The target is a DUF4148 domain-containing protein.

Target sequence: MRVHNFCAALVTAAVLASGALPAGADEYFGSYVARLSPDDHRASDNYPLDNAAQVVRQDRANYHKFGVVDSEDDDDPWFGTAEARAQMQRMLERPGAIDGPTRQAIMNGTPLVEVQVYSRSLRVLLLR

Starting antibody Fv, numbered sequentially along each chain (H: marks heavy-chain residues, L: light-chain residues, and target residues have no prefix): VH: EVTLKESGPALVKPTQTLTLTCTFSGFSLSEKFTAVGWIRQPPGKALEWLANILANDKKDYNPSLKNRLTISKDTSKNQVVLTMTNMDPVDTATYYCARITKKGLDVWGQGTMVTVSS VL: DIQMTQSPSSLSASVGDRVTITCLASEDIFNSLAWYQQKPGKAPKLLIYAASNLESGVPSRFSGSGSGTDYTLTISSLQPEDFATYYCQQDEEAEYTFGGGTKVEIK

Every structure and binding outcome described here is computed rather than measured.

How does H:F33->H + H:L54->I + H:D60->A alter the way the binder recognises the target?

Prediction: Recognition is essentially unchanged. In CDR-H1, histidine gains a hydrogen bond to target D39 and still lies against D39 and F66, but gives up phenylalanine's contact with N62. In CDR-H2, isoleucine keeps the contact with F66 and adds G67, while H:60 has no lasting contact either way. The edits may be individually neutral or may cancel out. The starting design remains the parent, the design on which the next round builds.

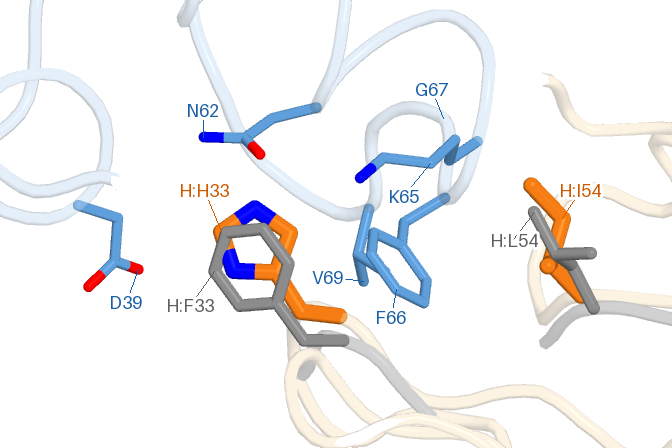
H:F33->H and H:L54->I near target D39, N62, F66 and G67, with old side chains gray, new ones orange and target residues blue. Each close-up shows one of several predicted models, with close polar atoms joined by dashes; some don't hold up in repeat predictions, and the text doesn't count them.

Would you estimate that L:N53->R improves, impairs or maintains binding?

Prediction: Likely maintains. This CDR-L2 asparagine hydrogen-bonds to S44 in a target loop. Arginine rests against D45 instead, and L:A50 picks up contact with S44. The exchange appears roughly even, and the parent stays.

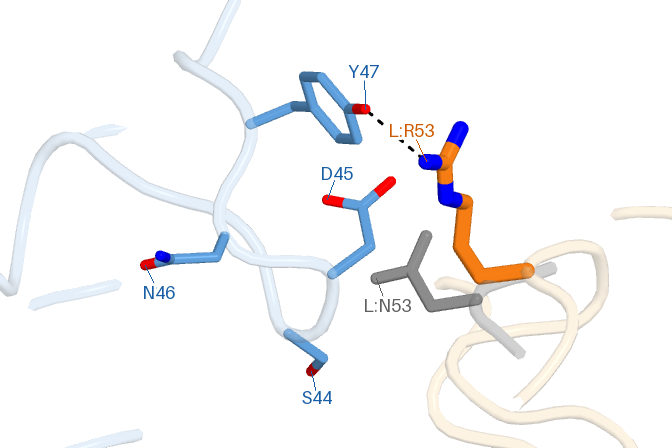
L:N53->R beside target S44, D45, N46 and Y47.

If H:A35->L were made, would you call the result a stronger or weaker binder?

Prediction: Stronger. Alanine at this CDR-H1 position makes no consistent contact, whereas leucine reaches target F66. The longer hydrophobic side chain probably fills space beside the aromatic ring and shields it from water. The edit is carried forward.

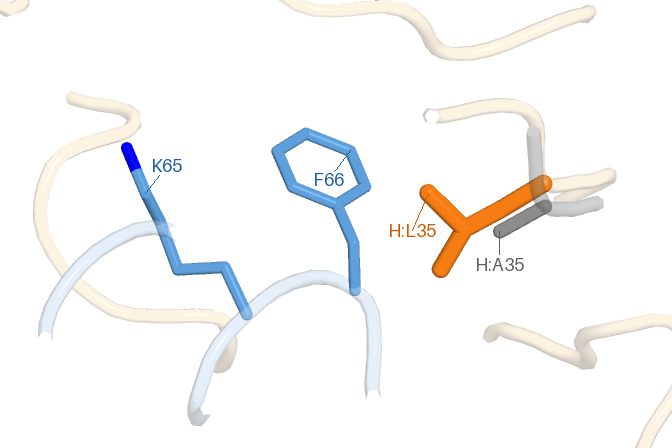
H:A35->L with target K65 and F66.

How does H:F33->Y + L:N31->I + L:A50->V alter recognition of the target?

Prediction: Recognition improves. Tyrosine preserves the ring's packing against target D39, N62 and F66, loses V69, and adds a hydrogen bond to D39. In CDR-L1, isoleucine stays against Y47 without asparagine's hydrogen bond. In CDR-L2, alanine only grazes S44, while valine sits against A43 and Y47.

Nearby, L:F30 trades A86 for L49 and Q54, L:D28 takes up A86, and L:E27 loses its hydrogen bond to the E83 backbone. A more hydrophobic setting for Y47 and a polar partner for D39 could both help, but this round cannot separate them. All three edits enter the parent.

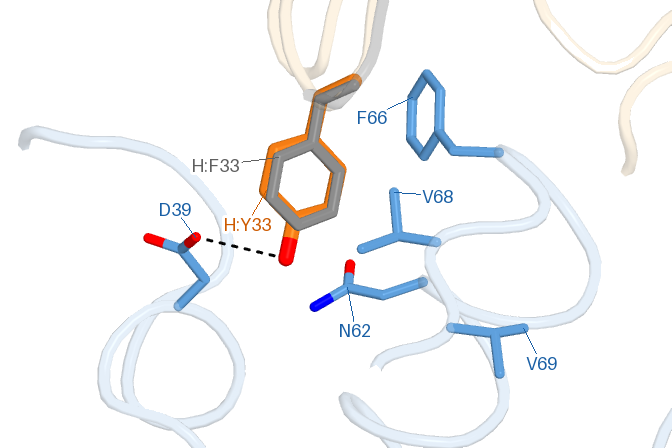
H:F33->Y among target D39, N62, F66 and V69.

Do you expect L:A94->Y to improve, impair or maintain binding?

Prediction: Likely impairs. This CDR-L3 alanine just brushes target K65, and the much larger tyrosine makes only glancing contact with H64 and K65. The ring may be awkward to accommodate, though the contacts show no clear cause. Alanine stays.

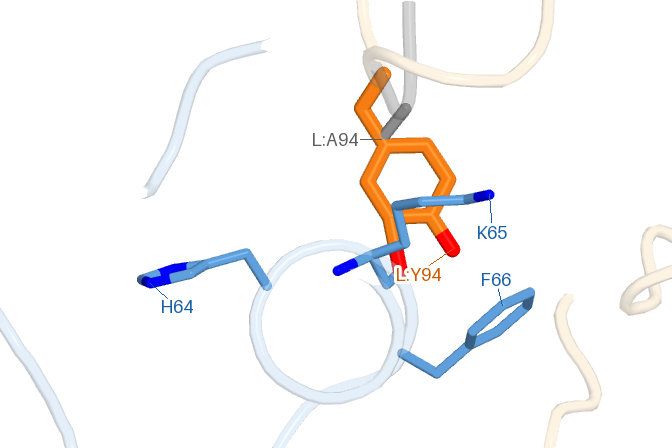
L:A94->Y near target H64, K65 and F66.

Would L:E93->D make a stronger or weaker binder?

Prediction: Neither; comparable to the parent. Either acid at this CDR-L3 position lies against target A82 and hydrogen-bonds to its backbone. The shorter aspartate loses contact with T81, apparently at little cost. The parent keeps glutamate.

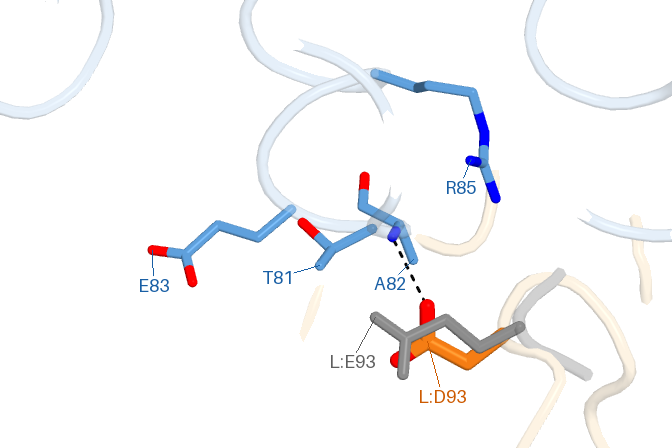
L:E93->D beside target T81, A82, E83 and R85.

What does L:V50->A do to recognition?

Prediction: Recognition worsens. Restoring alanine replaces valine's packing against target A43 and Y47 with a faint touch on S44 and Y47. This reversal isolates one member of the earlier combined edit and shows that valine contributes in this parent, probably by filling space against the loop. Valine is retained.

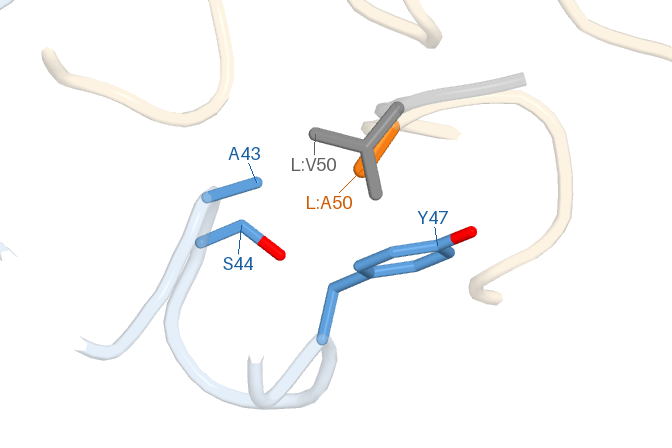
L:V50->A with target A43, S44 and Y47.

On the present parent, would you estimate that L:N53->R improves, impairs or maintains binding?

Prediction: Likely improves. The asparagine now hydrogen-bonds to the backbone of target N46. Arginine keeps that bond and also lays its long side chain against N46 and Y47. The same edit is neutral on the starting design, where arginine meets D45, so the intervening edits seem to give it a better place to sit. This time it is kept.

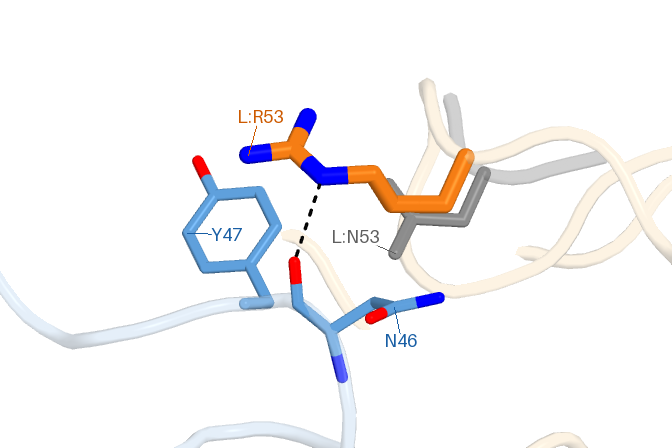
L:N53->R beside target N46 and Y47.

If L:E27->L were made, would the binder be stronger or weaker?

Prediction: Neither; much as before. This CDR-L1 glutamate lies near another negative charge, target E83. Leucine removes that pairing and contacts A82 and E83. The contacts do not explain why this brings no gain, although water may already screen the repulsion. The parent is unchanged.

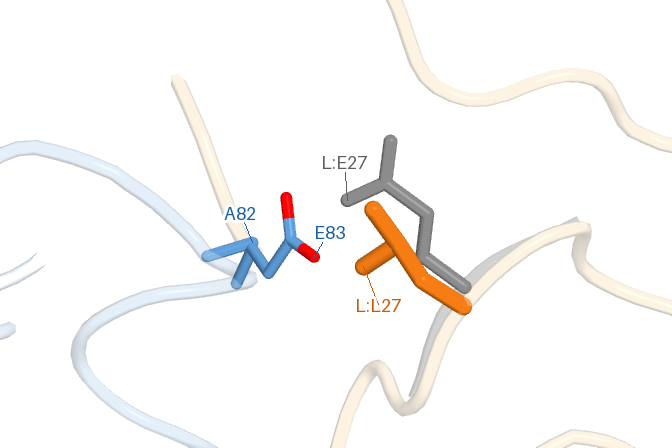
L:E27->L near target A82 and E83.

How does L:E92->D change the way the binder recognises the target?

Prediction: Recognition worsens greatly. This CDR-L3 glutamate forms salt bridges with target R57 and R85, rests against A82, and hydrogen-bonds to R85 through its own backbone. Aspartate retains all of these, so the contacts alone do not account for the drop. Being one carbon shorter, it may reach the arginines only with poorer geometry. Glutamate stays.

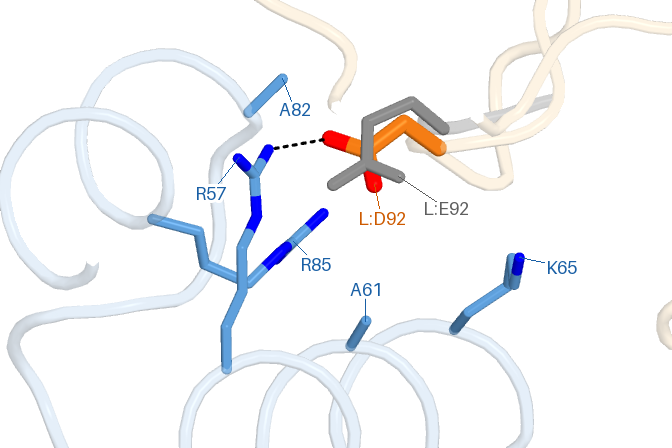
L:E92->D among target R57, K65, A82 and R85.

Would you expect H:K32->N + H:K102->T + L:R53->Y to improve, impair or maintain binding?

Prediction: Likely impairs, and severely. In CDR-H1, asparagine exchanges lysine's salt bridge with target D39 for contact with V69. In CDR-H3, threonine still meets F66 but loses S44 and the hydrogen bonds to the D39 and R42 backbone. Tyrosine at L:53 leaves N46 and Y47 for A43 and S44, bonding to the A43 backbone.

The whole binder also shifts, bringing H:Y33 to S37 and L:V50 to R42 and rearranging the CDR-L1 contacts. Losing the lysines around D39 is a plausible cause, but no single edit can be blamed. None is kept.

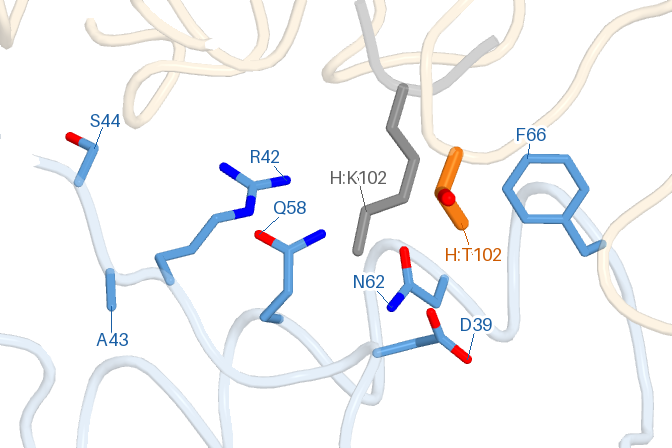
H:K102->T with target D39, R42, S44 and F66.

With H:K102->Y alone, would you call the result a stronger or weaker binder?

Prediction: Much weaker. Tyrosine still lies against target S44 and F66, and adds packing and a hydrogen bond with D45. However, lysine's bonds to the D39 and R42 backbone disappear, as do the salt bridge from H:K32 to D39 and the packing of L:R53 against N46. A flexible side chain with an ammonium tip probably suits these backbone carbonyls better than a rigid ring does. The parent keeps lysine.

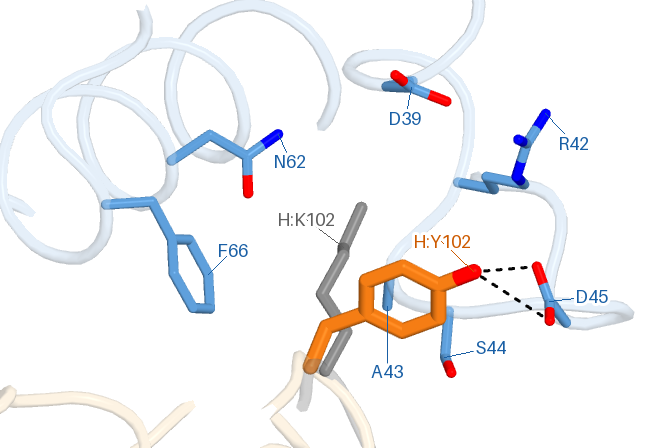
H:K102->Y among target D39, R42, S44, D45 and F66.

How does L:D91->E affect recognition?

Prediction: Recognition is about the same. This CDR-L3 residue hydrogen-bonds to target K65 through its own backbone, which either acid can supply. That probably explains why the extra length matters little. The edit is not carried forward.

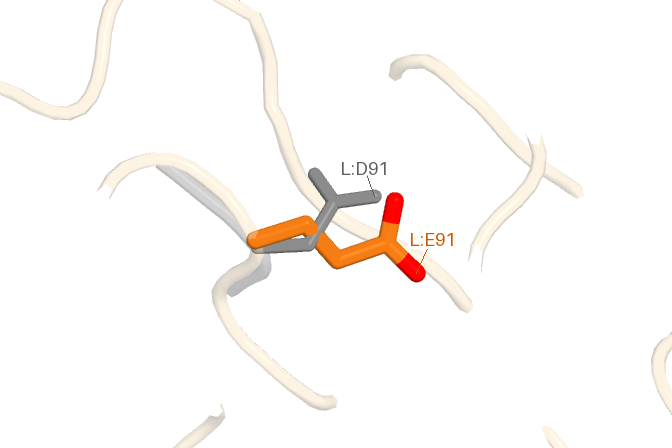
A close-up of L:D91->E, with no target residue near enough to be drawn.

Is L:I31->D likely to improve, impair or maintain binding?

Prediction: Likely impairs. Aspartate keeps contact with target Y47 and adds a hydrogen bond to its backbone, but the binder settles differently. H:K102 gains packing and a salt bridge with D39 while losing its hold on R42 and S44. H:K32 loses its own bridge to D39, and H:K58 bonds to the H64 backbone. The cost may come from placing a charge beside the Y47 ring, from the rearrangement, or from both. Isoleucine stays.

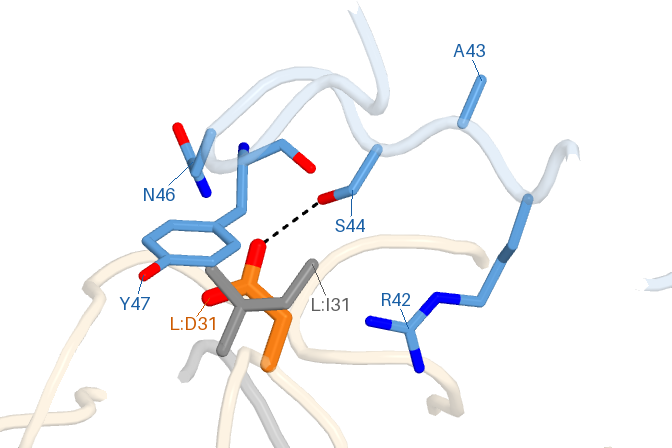
L:I31->D near target A43, S44, N46 and Y47.

If L:E92->I were made, would you expect a stronger or weaker binder?

Prediction: Much weaker. Glutamate pairs with target R57 and R85, whereas the isoleucine variant cannot be placed on the target with confidence, so its contacts are unknown. A hydrophobic side chain cannot form salt bridges, and the design probably loses an anchor. The edit is discarded.

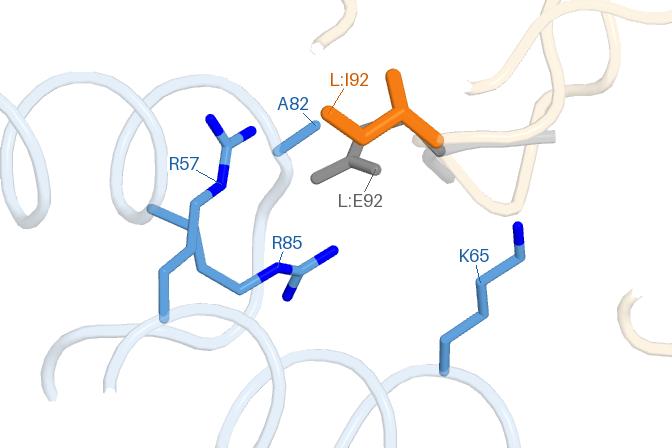
L:E92->I with target R57, K65, A82 and R85.

The best design overall carries H:F33->Y + H:A35->L + L:N31->I + L:A50->V + L:N53->R. It is predicted to bind far better than the starting design, and its interface is modelled with confidence.

Final sequence: VH: EVTLKESGPALVKPTQTLTLTCTFSGFSLSEKYTLVGWIRQPPGKALEWLANILANDKKDYNPSLKNRLTISKDTSKNQVVLTMTNMDPVDTATYYCARITKKGLDVWGQGTMVTVSS VL: DIQMTQSPSSLSASVGDRVTITCLASEDIFISLAWYQQKPGKAPKLLIYVASRLESGVPSRFSGSGSGTDYTLTISSLQPEDFATYYCQQDEEAEYTFGGGTKVEIK

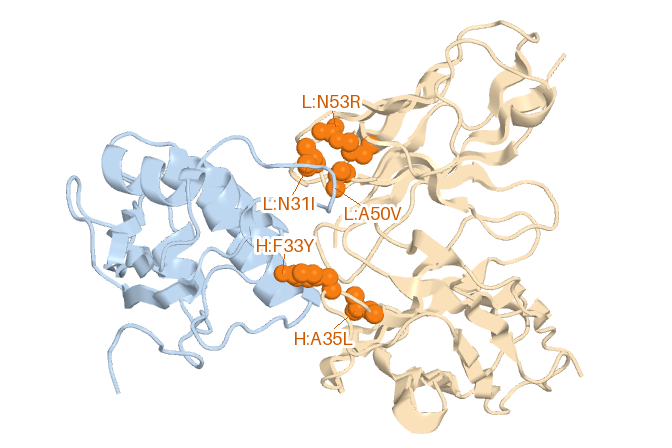
The whole final complex, with the target pale blue, the binder pale orange and side chains that differ from the start as orange spheres.

What, then, does this target want from a binder? The predictions favor glutamate at L:92, facing target R57 and R85, and lysine at H:102, donating hydrogen bonds to the backbone of D39 and R42. Around F66 they favor hydrophobic cover, with leucine at H:35 joining H:L54 and an aromatic ring at H:33. H:Y33 and H:K32 also give D39 polar partners, though neither is tested alone.

Along the target loop from A43 to Y47, the predictions prefer valine to alanine at L:50 and isoleucine to aspartate at L:31. With the other retained edits in place, they also prefer arginine to asparagine at L:53. Swapping one acid for the other at L:91 or L:93 makes little predicted difference, as does leucine at L:27.

The predictions argue most strongly against shortening the acid at L:92 or making it hydrophobic, and against tyrosine at H:102. They also disfavor tyrosine at L:94 and the combination H:K32->N + H:K102->T + L:R53->Y.